Nanobody variants against a bacterial putative esterase

The starting design was a 122-residue nanobody that sat with all three CDRs against a helix of a bacterial putative esterase and the neighbouring strands and loops. Every structure and binding outcome described here was computed, not measured.

Target sequence: MGHIGIEFIEKGSDFLRATLPVDQRTVQPMGILHGGASVVLAETLGSVASHLAIDDTHYAVGLEINANHIKSAREGLVTGMVTTVHLGKRTHVWDISIRNGKNQLICVSRLTMAILVVS

Starting nanobody: EVQLVESGGGLVQPGGSLRLSCAASGFLFSSGIMGWFRQAPGQEREFVAWILNNGSAIMYSDSAKGRFTISRDNAKNTVYLQMNSLKPEDTGVYFCAKLRLFTRERGPYNSWGQGTQVTVSS

Numbering is sequential along each chain and follows no antibody scheme. CDR1 lay against target H51, L52 and D56, while CDR2 covered target V48 and the strand from F8 to K11. CDR3 hydrogen-bonded to the target backbone and set F102 among largely hydrophobic residues. This design was the first baseline, and mutations were carried forward only when computed binding went up.

Step 1 was L101->Y, at a CDR3 leucine that touched target L52 and shared a backbone hydrogen bond with it. Computed binding was essentially unchanged. The tyrosine added hydrogen bonds to target K11 and A53, apparently without net benefit.

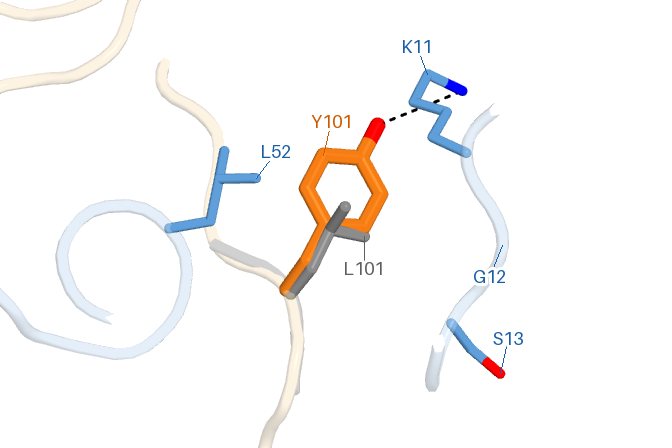
L101->Y, with the old side chain gray, the new one orange, and target K11, S13 and L52 blue. Throughout, dashed lines are the polar contacts of just the one model drawn; only those that persist from model to model count as bonds in the text.

In step 2, R100->S replaced an arginine that hydrogen-bonded to the backbone of target A53 and lay against I54 and D55. Computed binding went down. No reliable pose emerged, and serine was probably too short to keep those contacts.

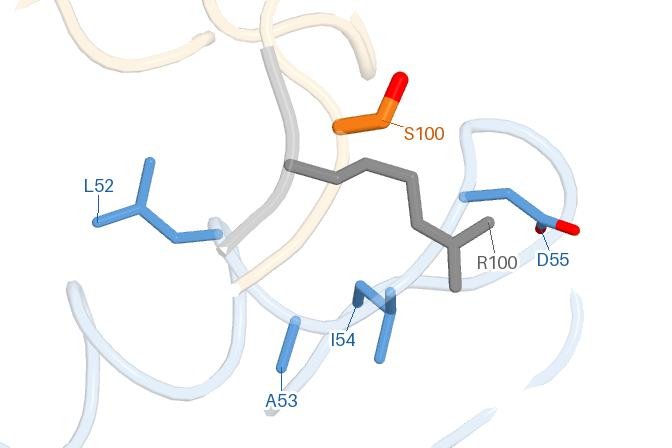
R100->S beside target A53, I54 and D55.

Step 3, W50->V, changed the CDR2 tryptophan resting on target K11 and V48. Computed binding fell, and the nanobody's placement became uncertain. Valine likely could not span the surface that the indole had covered.

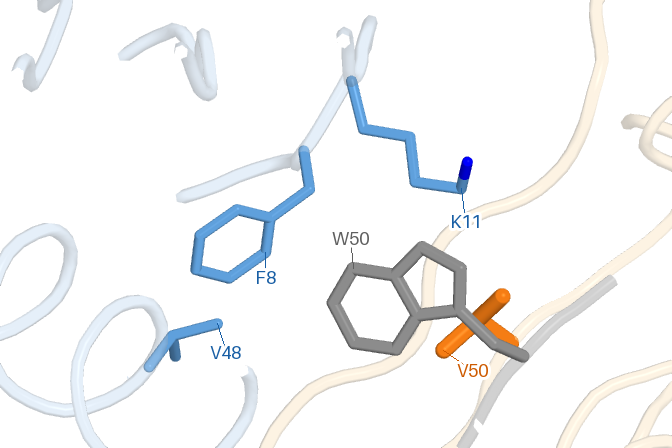
W50->V with target F8, K11 and V48.

Step 4 was F102->N. The phenylalanine had a backbone hydrogen bond to target S13 and contacted D14, F15, L16, A49, L52, A53 and W94. The mutation lowered computed binding and left no dependable pose. A small polar amide presumably suited this mostly nonpolar pocket poorly.

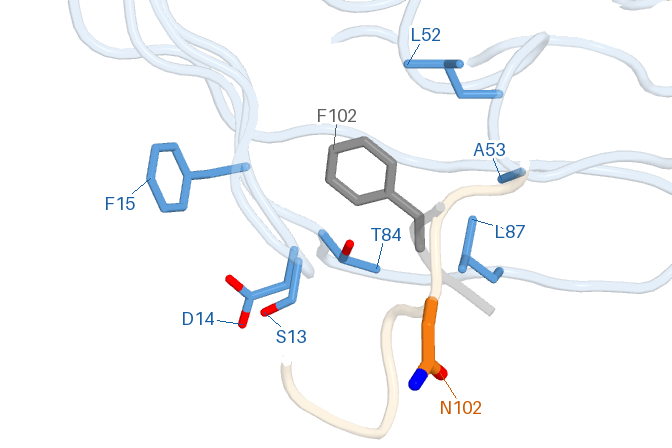
F102->N near target S13, F15 and L52.

Step 5, W50->A, returned to the tryptophan over target K11 and V48. Computed binding went down, with no convincing pose. Together with the valine result, this suggested that the position needed bulk.

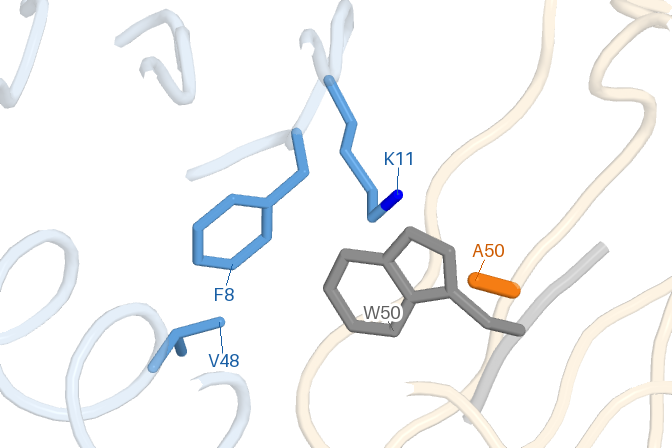
W50->A with target F8, K11 and V48.

Step 6 made L52->D in the binder's CDR2, where the leucine only grazed target V48 and H51. Computed binding went up sharply, and this became the baseline. The aspartate settled against target V48, and binder N53 reached target H51. Binder K98 gained a salt bridge to target D56 and binder R100 a hydrogen bond to the backbone of target I54, although binder L28 lost its bond to D56. The smaller, polar residue may have let the surrounding loops seat better.

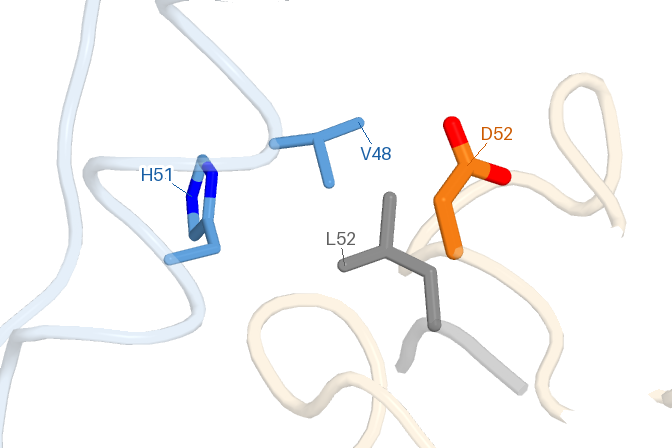
Binder L52->D beside target V48 and H51.

Step 7 combined I33->L and R100->H. The isoleucine had touched target H51 and L52, and the arginine had hydrogen-bonded to the backbone of target A53 and I54. Computed binding dropped steeply. With no trustworthy pose, the loss could not be assigned to either mutation.

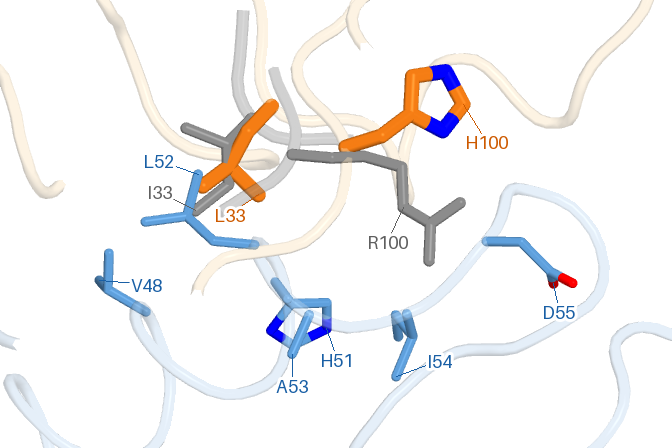
I33->L and R100->H with target H51, L52, A53 and I54.

In step 8, L99->W enlarged a CDR3 residue that only brushed target L52. Computed binding went far down. The tryptophan contacted target K11 and L52, but binder W50 lost target K11, binder M59 lost target I9, and the salt bridge from binder K98 broke. The large ring seemed to displace more useful contacts.

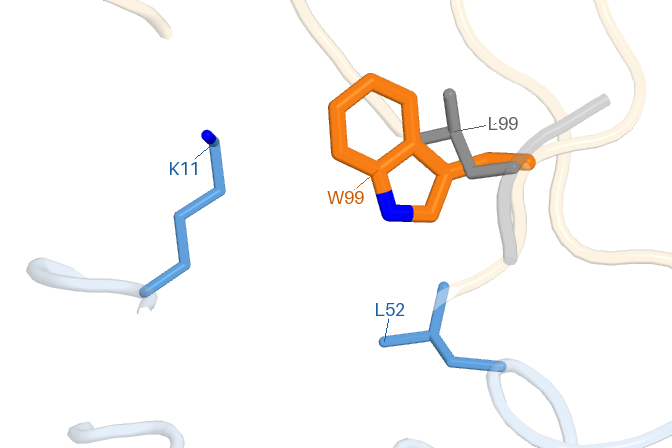
L99->W with target K11 and L52.

Step 9, F102->Y, added a hydroxyl to the ring in the pocket lined by target F15, L16, A49, L52 and W94. Computed binding rose, and the mutation was kept. The tyrosine held its backbone bond to target S13 but now touched only that residue. Binder L28 and S31 gained hydrogen bonds to the backbone of target D56 and H58, respectively, and target K11 traded binder F47, W50 and M59 for L99. The gain may have come from this wider reseating.

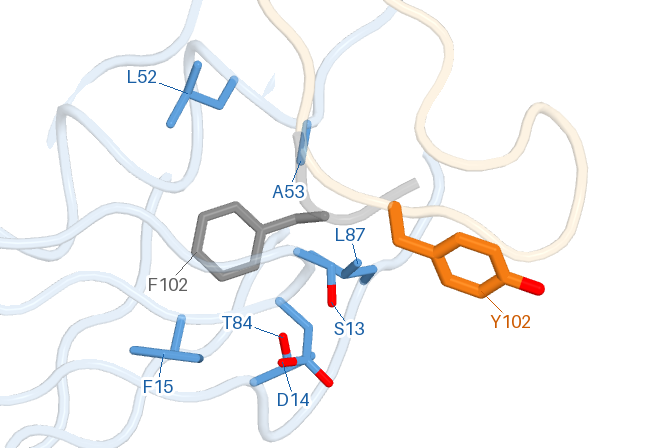
F102->Y near target S13, F15 and L52.

Step 10 paired I33->L, next to target H51 and L52, with L101->Y. In this baseline, binder L101 occupied the pocket, touching target S13, D14, A49, L52 and W94. A large fall in computed binding followed, and no pose was reliable. I33->L had now appeared in two steep losses, but neither isolated it.

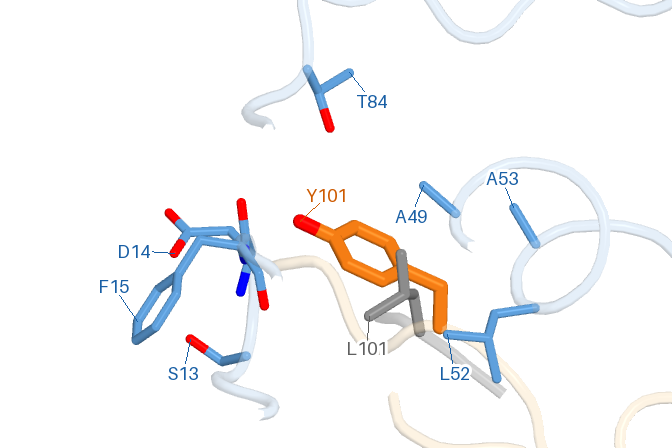
L101->Y near target S13, D14, A49 and L52.

Step 11 was M59->Y, at a CDR2 methionine lying along target F8, I9 and E10. Computed binding went down sharply. The tyrosine hydrogen-bonded to the backbone of target I9 but lost E10. A flexible chain may have fitted this strand better than a rigid ring.

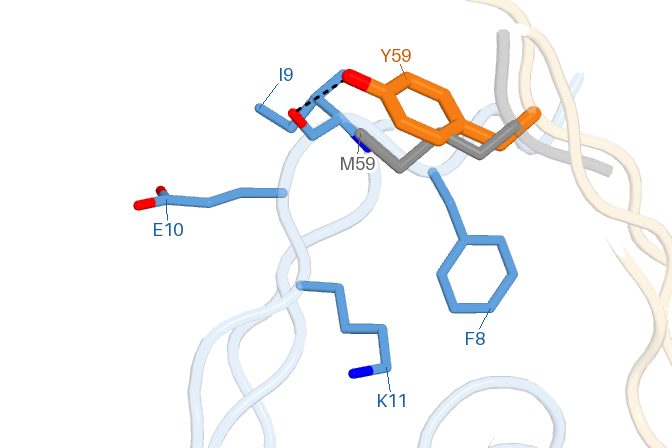
M59->Y along target F8, I9 and E10.

Step 12 joined S31->D with R106->P. The serine had bonded to the backbone of target H58 and touched target Y59, while the arginine scarcely reached target L52. Computed binding fell a long way, leaving the pose unresolved. Either a negative charge near target D56 or a proline constraining CDR3 could have been responsible.

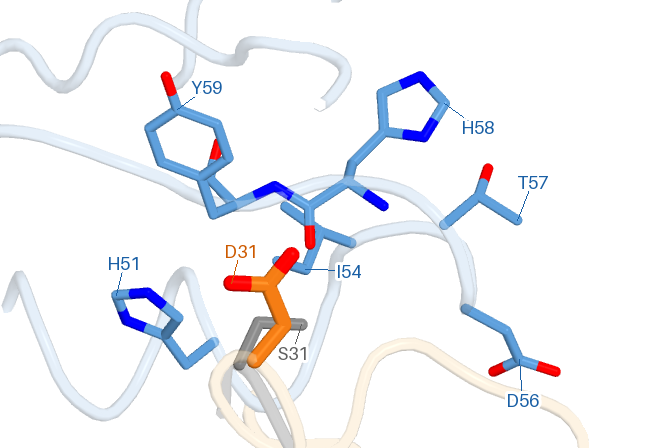
S31->D laid onto the earlier design's pose, near target D56, H58 and Y59.

In step 13, N53->T and L99->E changed residues touching target H51 and K11, respectively. The pair sent computed binding far down and gave no credible pose. Any attraction between glutamate and target K11 was apparently insufficient, though the mutations were not separated.

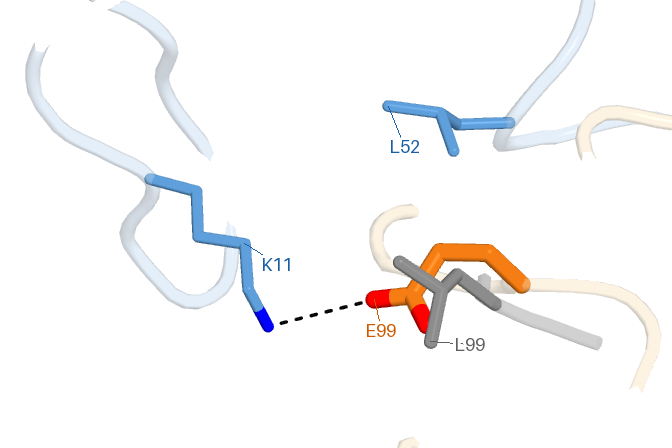
L99->E with target K11 and L52.

Step 14 combined M59->Y, on the target strand from F8 to E10, with R100->Y. The arginine now had a salt bridge to target D56 and a hydrogen bond from its own backbone to target K11. Computed binding went down. Binder Y59 bonded to the backbone of target I9, while binder Y100 kept the K11 bond and hydrogen-bonded to D56. The loss was smaller than with M59->Y alone, so R100->Y was not shown to be harmful.

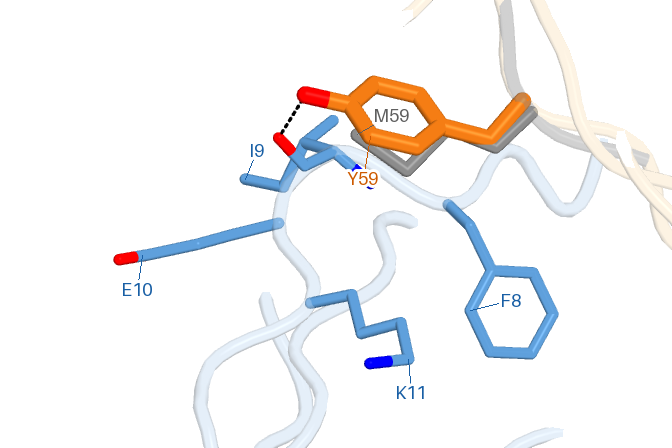
M59->Y beside target F8, I9, E10 and K11.

Step 15, S31->Y, replaced the serine that bonded to the backbone of target H58 and touched target Y59. Computed binding dropped heavily. The new ring still met target Y59, but the hydrogen bond disappeared, as did contacts from binder L28, N53 and L101 to target Y59, H51 and D14, respectively. Its bulk probably pushed the loops out of place.

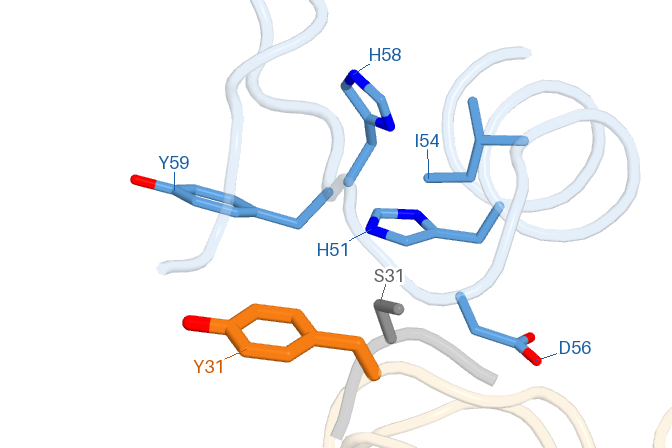
S31->Y near target H51, H58 and Y59.

Step 16, L101->G, removed the side chain lying against target S13, D14, A49, L52 and W94. Computed binding went up, giving a new baseline. Glycine preserved the backbone bond to target L52, while binder Y102 gained contact with target D14 and F15 and a hydrogen bond to the F15 backbone. Removing the leucine likely made room for the neighbouring ring in the pocket.

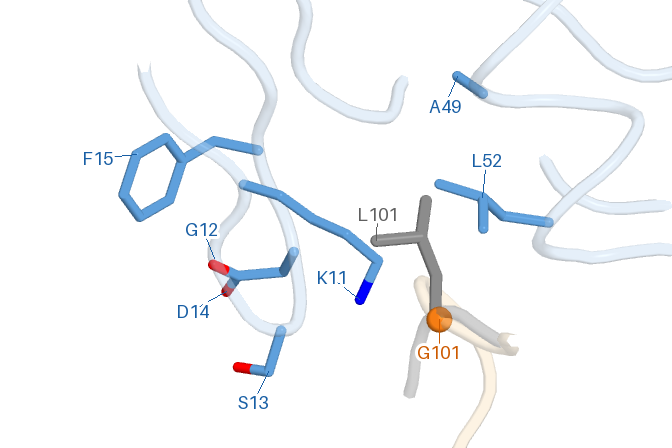
L101->G near target S13, D14, A49 and L52.

Step 17 was L99->F, at the leucine resting on target K11. Computed binding went down steeply, and the complex could not be modelled with confidence. As with tryptophan, an aromatic ring may have been too bulky here.

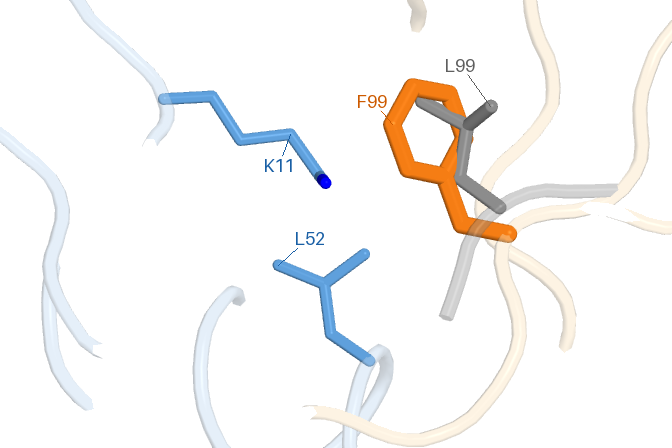
L99->F laid onto the earlier design's pose, with target K11 and L52.

Step 18 combined I33->V and Y102->F. The isoleucine touched target H51 and L52, and the tyrosine filled the pocket, bonding to the backbone of target F15, L16 and V82. Computed binding rose, and both mutations were kept. Valine retained the helix contacts, phenylalanine kept the pocket and the backbone bond to target S13, and binder D52 regained target V48. The tyrosine's extra hydrogen bonds appeared dispensable, but neither mutation could be credited alone.

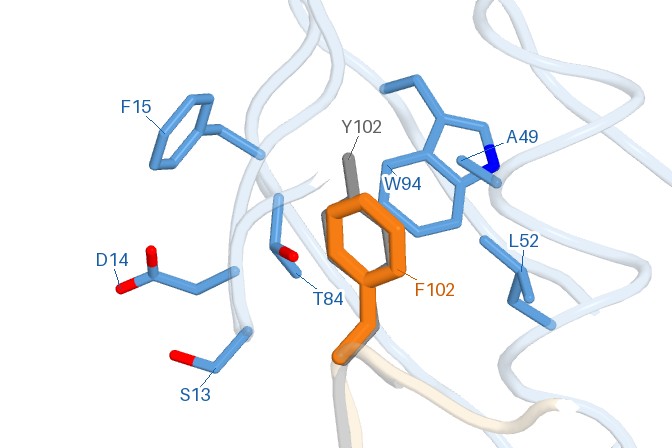
Y102->F among target F15, A49, L52 and W94.

The step 18 design was the best overall, with computed binding far above the start. It carried I33->V, L52->D and L101->G, with position 102 back at phenylalanine.

Final nanobody: EVQLVESGGGLVQPGGSLRLSCAASGFLFSSGVMGWFRQAPGQEREFVAWIDNNGSAIMYSDSAKGRFTISRDNAKNTVYLQMNSLKPEDTGVYFCAKLRGFTRERGPYNSWGQGTQVTVSS

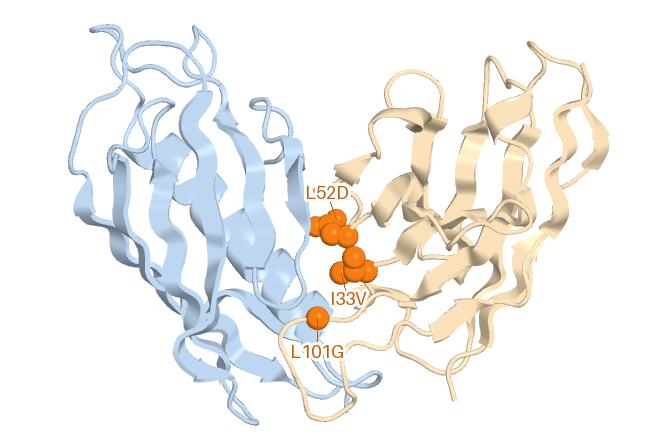
The final complex, with the target pale blue, the binder pale orange, and side chains that differ from the start as orange spheres.

For this target, the predictions favored an aromatic ring at binder position 102, seated among target F15, L16, A49, L52 and W94. They favored glycine beside it at 101, with the loop held by backbone bonds to target S13 and L52. Along the target helix, the preferred binder had a small branched hydrophobe at 33, a bulky tryptophan at 50 and aspartate rather than leucine at 52. Its flexible M59 and medium-sized L99 covered the target strand from F8 to K11. Its positively charged K98 and R100 paired with target D56, while L28 and the small, polar S31 bonded to that loop's backbone.

The predictions disfavored shrinking binder W50, putting serine at 100 or asparagine at 102, and placing aromatic rings at 31, 59 or 99. Extra contacts at a mutated residue were a poor guide on their own, since gains in computed binding came with new contacts elsewhere in the interface.